# Changing an antibody Fv against a Macrococcus toxin

The target is a toxin from Macrococcus, possibly a single domain of it.

Target sequence: MPYGLSGLYLGNPNVILIKKKLPYKKSVEVLSEEIGHYFTSAGDITDYKKNAKQEAQARRKGYELIVNFDSLIEAWKFGIHNLYGMAEYFEVSQDFIMKSIDHLKQKYGLVVMHNNYRILLDPLNITQFHEVY

Starting antibody, numbered sequentially along each chain: VH: EVQLQESGPSLVKPSQTLSLTCSVTGDSITSGYWSWIRKFPGNKLEYMGYIFSDGFTYYHPSLKSRISITRDTSKNQHYLQLSSVTTEDTATYYCANQDFDYWGEGTLVTVSA VL: DIVLTQSPATLSVTPGDSVSLSCRASQSVNRFLHWYQQKSHESPRLLIKYASQLASGIPSRFSGSGSGTDFTLSINSVETEDFGMYFCQQLDLLPYTFGGGTKLEIK

Here is the predicted structure of the unmutated complex.
Amino acid sequence: MPYGLSGLYLGNPNVILIKKKLPYKKSVEVLSEEIGHYFTSAGDITDYKKNAKQEAQARRKGYELIVNFDSLIEAWKFGIHNLYGMAEYFEVSQDFIMKSIDHLKQKYGLVVMHNNYRILLDPLNITQFHEVY
Amino acid sequence: EVQLQESGPSLVKPSQTLSLTCSVTGDSITSGYWSWIRKFPGNKLEYMGYIFSDGFTYYHPSLKSRISITRDTSKNQHYLQLSSVTTEDTATYYCANQDFDYWGEGTLVTVSA
Amino acid sequence: DIVLTQSPATLSVTPGDSVSLSCRASQSVNRFLHWYQQKSHESPRLLIKYASQLASGIPSRFSGSGSGTDFTLSINSVETEDFGMYFCQQLDLLPYTFGGGTKLEIK
């Protein structure tokens, strides 16, 4: 199941509102940002400095809800090796993909080993290596 | 558009090292990964291993003690070495790209005394 | 290692016949299965990728189906250029493995 509204449950009676007529890709991006806010918001949002910082943290969290190592590996295994294909697969804009990759680079570095995969993040490249039992 | 071509000796004696070159045009070997596959008499195909864009390699466990895959990025070539060959290594050897949509023509290597 | 079993080993047909070739995996490979054609003295030609996607430049008379452990390659109205060997390959787990092949020959 792709990362869409039907595949995500927050486990708390918080309500996420989406503009009724948004294009689908934009709705996915808006939802991921609001879920990011749920996980990162902790205080008084009326403080302008806190709000700007909270927005940045929420945006970075939203990237990982859609574009993470597990979902990148899945896309890569299906032969999706370019930005256009990634945008179509994840159902988000190409800009969202690029920013998501940049976020992962900043957080984890240029080479990541995850679930028996070797992941290069600049430029993005993924391969399976021998599984260790 | 992408083309791969295997080259190397067609006859190798037992206990020697089989050495093959895959020359790639139309794509860079620093993108994706690049595989070696062999086809035995009797139509059995075996995946031998790959070299990844950063030089990391994977080798089939049954070959791991005898196989080496290397590359020269300036020549856009990658290489297979298989040491201590026996007649059981007689096969047609192919290189292929990561998506397996481009294969070389294949080169028959016969291991015979 | 994941074993791929192809059947039948040989299939004799007349041009115009429609045929189905089977590939069965010893464990689930999800949809990570490719089909190849290989004619005498040629390299393998990718026909179907990820169980059901037609590869670039492949005629629409070829199609693939299945997931998990049971996969089928179908050729609707076999043409004379279709005779040769057909292989499946799983790409779910290393080492990647190939089936033993099905020979499609003229009756």

All structures and binding effects here are computed rather than measured, and they may be mistaken.

## Light-chain D92Y

Light-chain D92Y sharply decreases predicted affinity. In CDR-L3, D92 forms a salt bridge with target K77, and its backbone hydrogen-bonds to K77 and Q128. The candidate has no reliable pose to inspect, but tyrosine removes the negative charge and adds a bulky ring, either of which could disturb this spot.

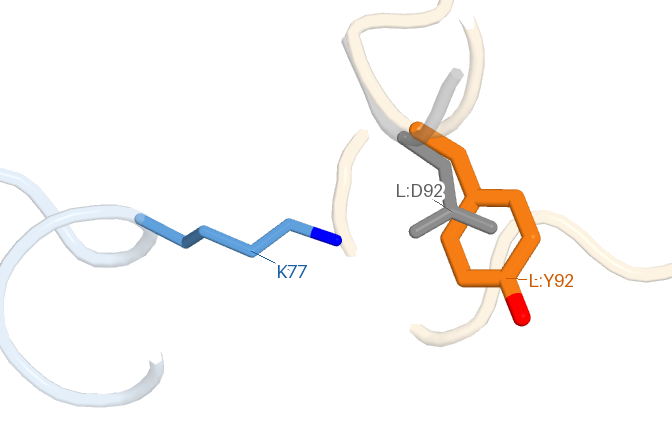
Light-chain D92Y is laid onto the parent's pose near target K77, with the old side chain gray, the new one orange and the target blue. Dashes in these pictures mark polar contacts in a single prediction; the description keeps to bonds found in a majority of the models.

## Heavy-chain S31R + light-chain R31T

With heavy-chain S31R + light-chain R31T, predicted affinity falls steeply. Heavy-chain S31 only grazes target N125, while light-chain R31 rests against target F78. Threonine may be too short to cover that ring, or arginine too large for CDR-H1. Without a trustworthy pose, both remain guesses.

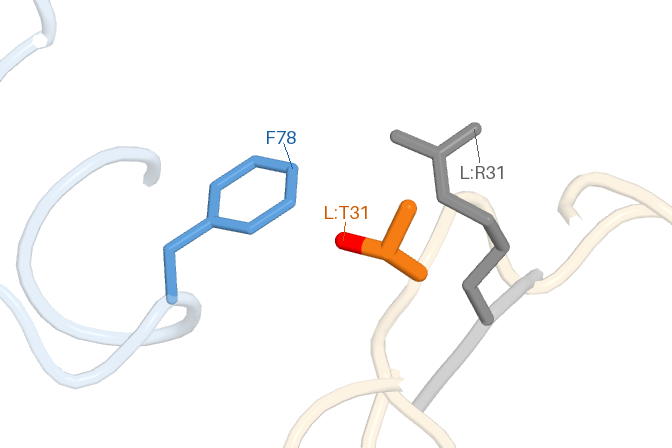
Light-chain R31T is shown beside target F78.

## Heavy-chain G32N + Y58N

Heavy-chain G32N + Y58N brings a large decrease in predicted affinity. G32 in CDR-H1 hydrogen-bonds through its backbone to target N125, and Y58 in CDR-H2 lies against target H130. No convincing complex emerges. Glycine allows close approaches and unusual backbone angles, so replacing it could be costly, though so could losing the tyrosine ring.

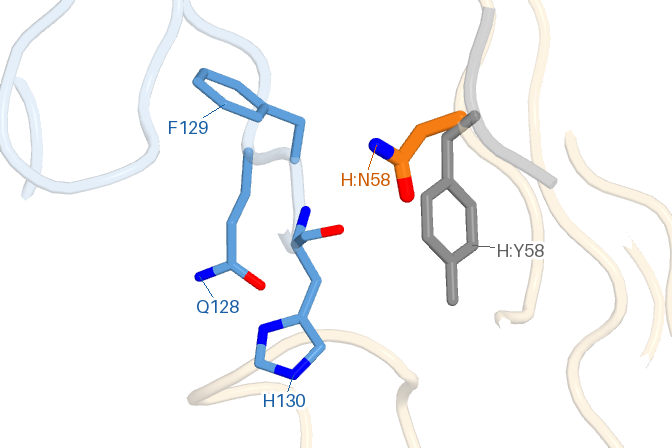
Heavy-chain Y58N is shown with target Q128, F129 and H130.

## Heavy-chain D99Y + light-chain L93Y

Predicted affinity drops a long way with heavy-chain D99Y + light-chain L93Y. D99 in CDR-H3 hydrogen-bonds to target H81, whereas L93 in CDR-L3 hardly reaches target Q128. The candidate cannot be placed with confidence. Two new rings may crowd the interface, and tyrosine is a poor mimic of the short carboxylate facing H81.

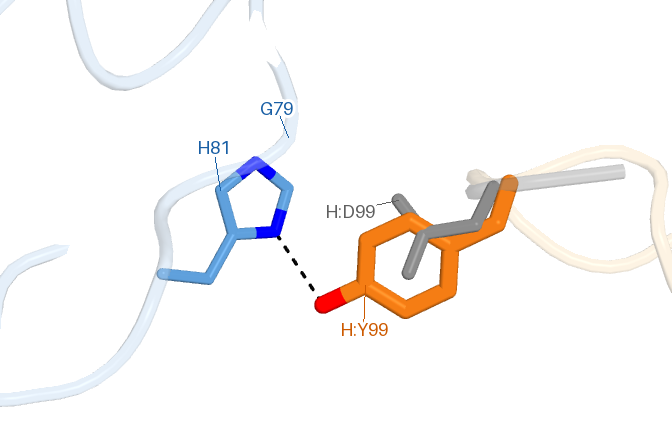
Heavy-chain D99Y is shown near target G79 and H81.

## Heavy-chain Y33F + light-chain L94N

Combining heavy-chain Y33F + light-chain L94N greatly decreases predicted affinity and leaves the pose uncertain. Y33 only brushes target T127. L94 is more involved, lying against target Q128 and F129 and making a backbone hydrogen bond to Q128. Putting a polar amide against F129 is the likelier problem, although the missing tyrosine hydroxyl may contribute.

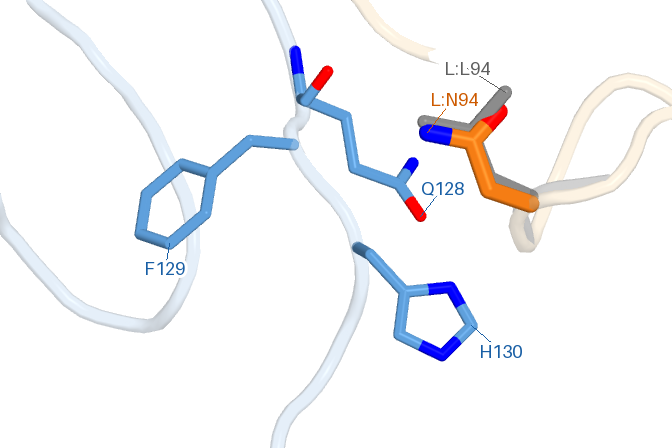
Light-chain L94N is overlaid on the parent's pose, with target Q128, F129 and H130.

## Heavy-chain F56W + light-chain L94F

For heavy-chain F56W + light-chain L94F, the decrease in predicted affinity is large. F56 in CDR-H2 contacts target R118 and F129, and L94 also meets F129. Both replacements are hydrophobic but bigger, and no dependable pose is found. Space around F129 may be limited, so that fit matters as well as hydrophobicity.

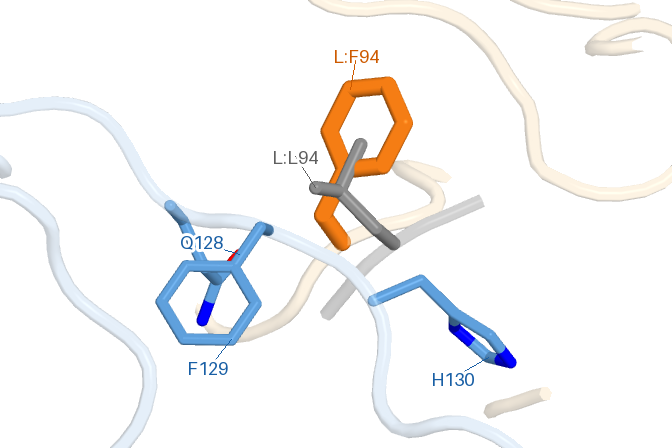
Light-chain L94F is shown beside target Q128, F129 and H130.

## Light-chain Y50H

Light-chain Y50H increases predicted affinity, and this candidate becomes the parent sequence. The CDR-L2 tyrosine lies across target K77, F78 and G79 at the end of a helix, hydrogen-bonding to the backbone of K77 and G79. Histidine bonds to the backbone of K77 and F78 and confines its packing to F78. The gain belongs to this change alone, and it comes with less packing, which suggests that a smaller polar ring fits the helix end better.

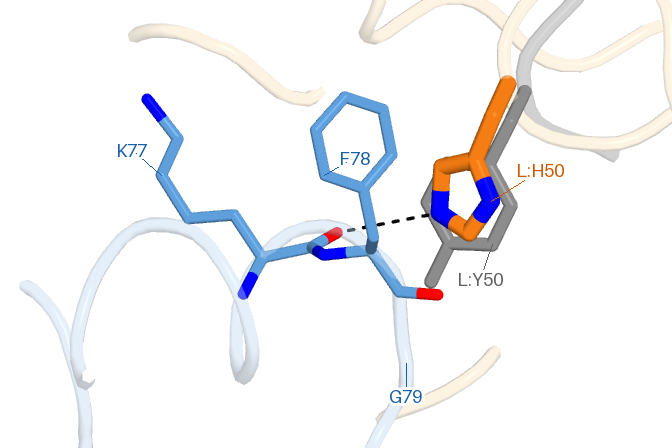
Light-chain Y50H is shown against target K77, F78 and G79.

## Heavy-chain G32L + light-chain D92Y

Heavy-chain G32L + light-chain D92Y puts predicted affinity far below that of the new parent sequence, with no credible pose. G32 supplies the backbone bond to target N125, and D92 the salt bridge to target K77. Since D92Y is already damaging alone, this candidate says little about leucine at heavy-chain 32.

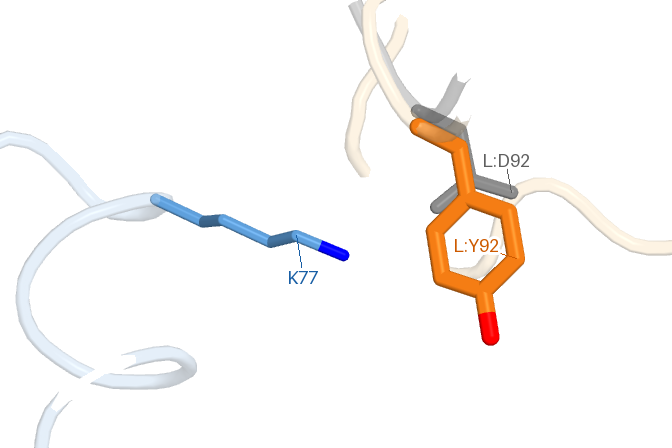
Light-chain D92Y is shown next to target K77.

## Heavy-chain F56Y + D99Q

Predicted affinity decreases markedly with heavy-chain F56Y + D99Q, and the binding geometry is unresolved. Tyrosine adds a hydroxyl to the ring that sits against target R118 and F129, while glutamine lengthens and neutralizes the partner of target H81. Both positions have now appeared in two unfavorable pairs, so both may be sensitive, but neither is tested alone.

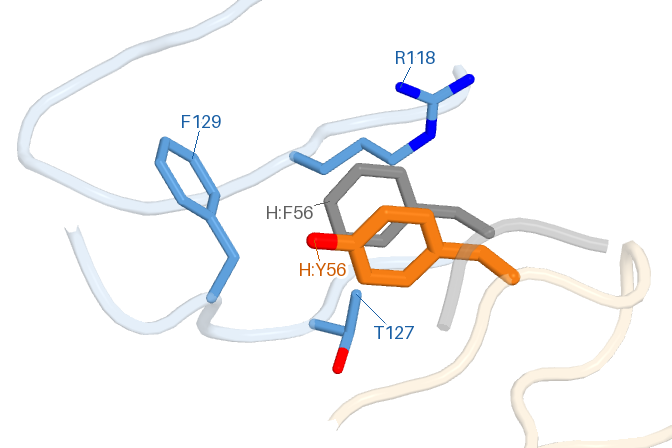
Heavy-chain F56Y is shown among target R118, T127 and F129.

## Heavy-chain Y58D + light-chain L91K

Heavy-chain Y58D + light-chain L91K yields an increase in predicted affinity, and both changes carry forward. In the parent sequence, Y58 only skims target H130. D58 contacts target F129 and H130 and hydrogen-bonds to both the backbone and side chain of H130. Nearby, heavy-chain Y59 gains a backbone bond to H130 and framework P61 settles against it, while heavy-chain S53 bonds to target N125.

Light-chain 91 stays at the fringe of target K77 as either residue. The contacts therefore point to D58, whose short carboxylate may let the target loop draw closer, though L91K could also contribute.

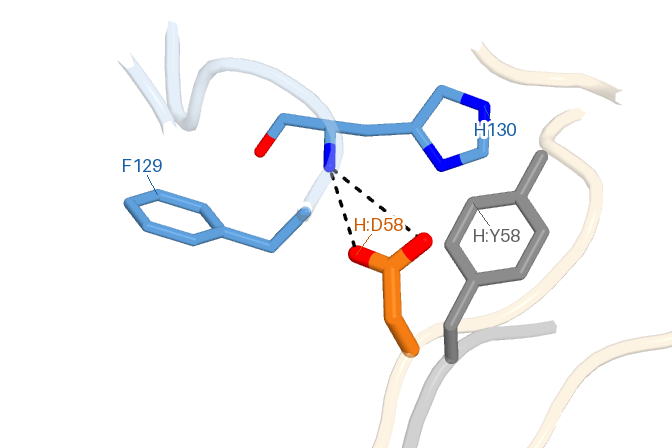
Heavy-chain Y58D is shown with target F129 and H130.

## Heavy-chain S31N + light-chain R31K

Predicted affinity increases with heavy-chain S31N + light-chain R31K, and the pair joins the parent sequence. Asparagine grazes target N125 just as serine does. Light-chain R31 has no consistent target contact by this stage, and lysine, which keeps the charge, only lightly touches target F78. Heavy-chain S53 loses its bond to N125. These contacts do not explain the gain.

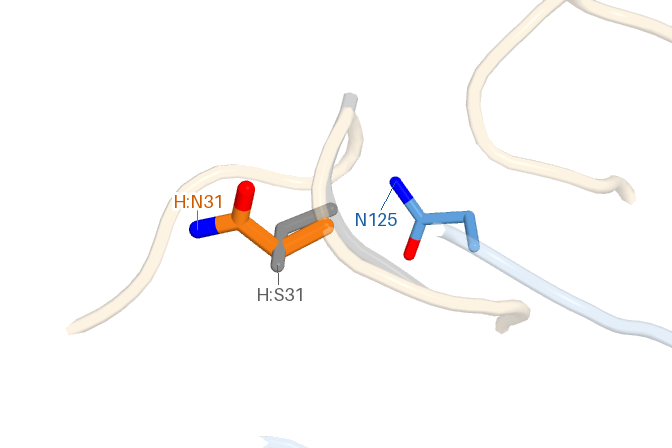
Heavy-chain S31N is shown near target N125.

## Heavy-chain F52S + light-chain D92E

Heavy-chain F52S + light-chain D92E decreases predicted affinity. F52 in CDR-H2 spreads over target strand residues R118, L120, N125, I126 and T127, and serine keeps only glancing contact with R118, N125 and T127. E92 preserves the salt bridge to target K77 and the backbone bond to Q128, and heavy-chain S53 regains its bond to N125. The lost aromatic packing is the most plausible cause.

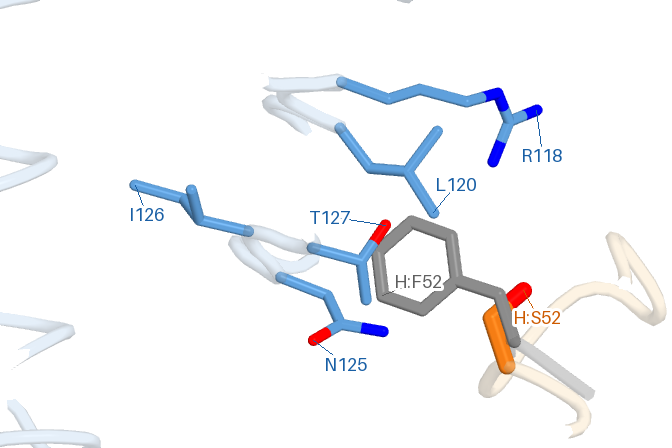
Heavy-chain F52S is shown over target R118, L120, N125, I126 and T127.

## Heavy-chain Y33N + light-chain L54S

With heavy-chain Y33N + light-chain L54S, predicted affinity increases, and both changes are kept. Y33 now leans on target T127, and asparagine replaces that packing with a hydrogen bond, a natural match for a threonine. Heavy-chain Q98 also gains a hydrogen bond to target W76, and light-chain D92 a backbone bond to target K77. Light-chain 54 has no regular target contact before or after, so N33 is the likelier source, although an indirect effect of S54 is possible.

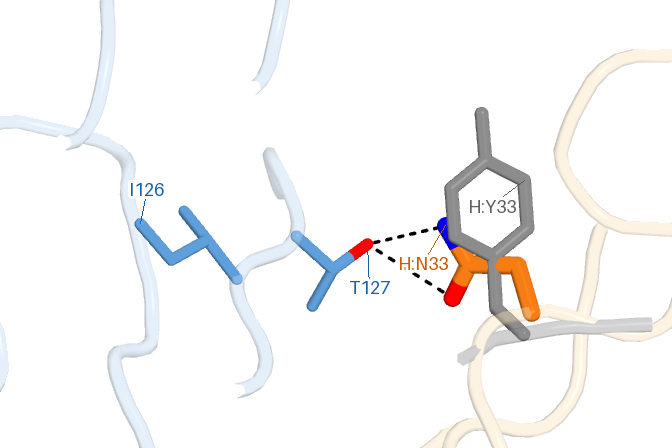
Heavy-chain Y33N is shown beside target I126 and T127.

## Heavy-chain G32Q + F52Y

A large decrease in predicted affinity follows heavy-chain G32Q + F52Y, and the pose becomes unreliable. In the parent sequence, G32 and F52 both meet target N125. Glutamine adds a side chain where there is none, and tyrosine brings a hydroxyl to a broadly packed ring. Either could crowd the target strand.

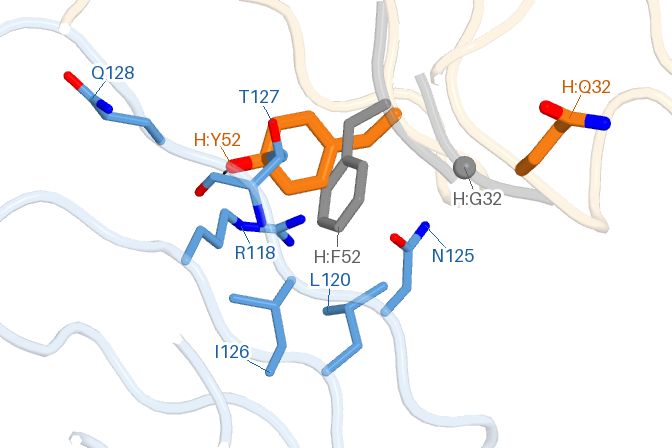
Heavy-chain G32Q + F52Y is shown with target R118, L120 and N125 through Q128.

## Heavy-chain F52L + D54N

Heavy-chain F52L + D54N strongly decreases predicted affinity. Of the phenylalanine's contacts, leucine retains only target L120 and T127. N54 still lies against L120 but loses the salt bridge that D54 makes with target R118.

The effects spread. Heavy-chain N33 switches its hydrogen bond from target T127 to N125, heavy-chain G32 lets go of N125, and light-chain P95 leaves target H130, although light-chain H50 gains a bond to the backbone of target F78. Leucine packs more than serine does here, yet this candidate fares worse, hinting that the lost charge pair matters.

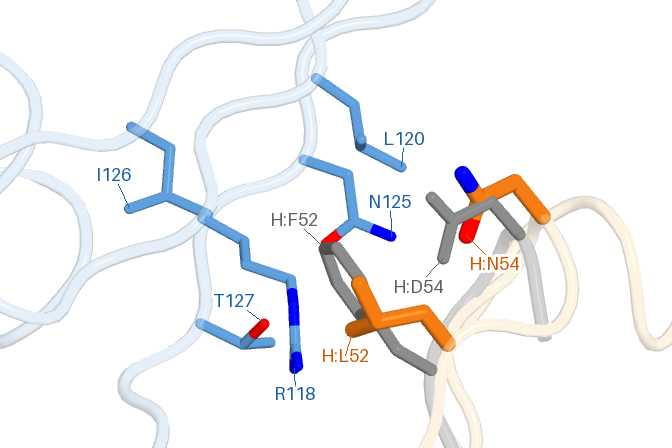
Heavy-chain F52L + D54N is shown against target R118, L120, N125, I126 and T127.

## Heavy-chain F52D + Q98L

Predicted affinity decreases with heavy-chain F52D + Q98L. D52 trades the ring's broad packing for a salt bridge to target R118. Q98 in CDR-H3 hydrogen-bonds to target W76 and rests on H81, whereas leucine merely brushes T127. Heavy-chain D99 loses its bond to H81, and G32 its bond to N125. Heavy-chain N33 shifts its bond to N125 while packing against T127, and heavy-chain Y50 adds contact with Q128. The new charge pair apparently cannot offset the combined losses.

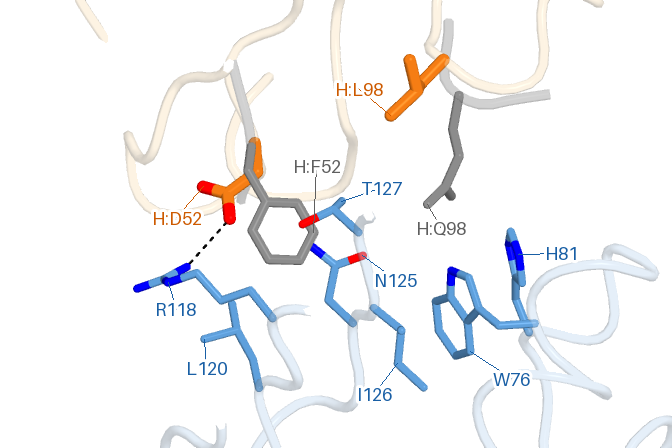
Heavy-chain F52D + Q98L is shown with target W76, H81, R118, L120, N125, I126 and T127.

## The resulting design

The best design overall is the candidate that introduces heavy-chain Y33N + light-chain L54S. In all, it carries heavy-chain S31N + Y33N + Y58D and light-chain R31K + Y50H + L54S + L91K. Its predicted affinity is far above that of the starting antibody, and its interface is modelled with confidence.

Final sequence: VH: EVQLQESGPSLVKPSQTLSLTCSVTGDSITNGNWSWIRKFPGNKLEYMGYIFSDGFTDYHPSLKSRISITRDTSKNQHYLQLSSVTTEDTATYYCANQDFDYWGEGTLVTVSA VL: DIVLTQSPATLSVTPGDSVSLSCRASQSVNKFLHWYQQKSHESPRLLIKHASQSASGIPSRFSGSGSGTDFTLSINSVETEDFGMYFCQQKDLLPYTFGGGTKLEIK

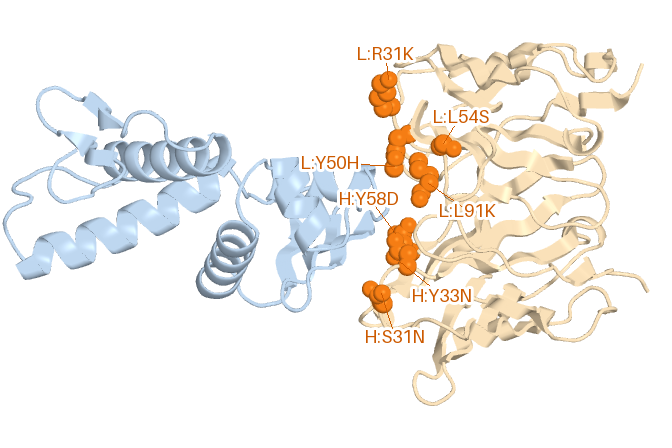
The whole final complex is shown with the target pale blue, the antibody pale orange and the changed side chains as orange spheres.

## What this target asks of a binder

On the target's strands, the predictions favor phenylalanine at heavy-chain 52 and 56, with heavy-chain D54 pairing with target R118. Heavy-chain G32 bonds to target N125, while heavy-chain N33 and Y50 bond to target T127. At target F129 and H130, the favored arrangement is a short hydrogen-bonding acid at heavy-chain 58, supported by heavy-chain Y59 and P61 and light-chain L94 and P95.

Around the target helix, the predictions favor an acid at light-chain 92 facing K77, a compact polar ring at light-chain 50, and light-chain F32 and K31 against F78. Heavy-chain Q98 and D99 provide polar partners for target W76 and H81.

They argue against adding a side chain at heavy-chain 32, replacing heavy-chain F52, enlarging the residues around target F129, or removing the acids at heavy-chain 54 and 99 and light-chain 92. Only light-chain Y50H and D92Y are tested alone, so the other preferences are inferences from paired changes and modelled contacts. Three of the four gains in predicted affinity involve replacing a tyrosine with a smaller polar residue that hydrogen-bonds to the target, while the surrounding phenylalanines and salt bridges stay in place.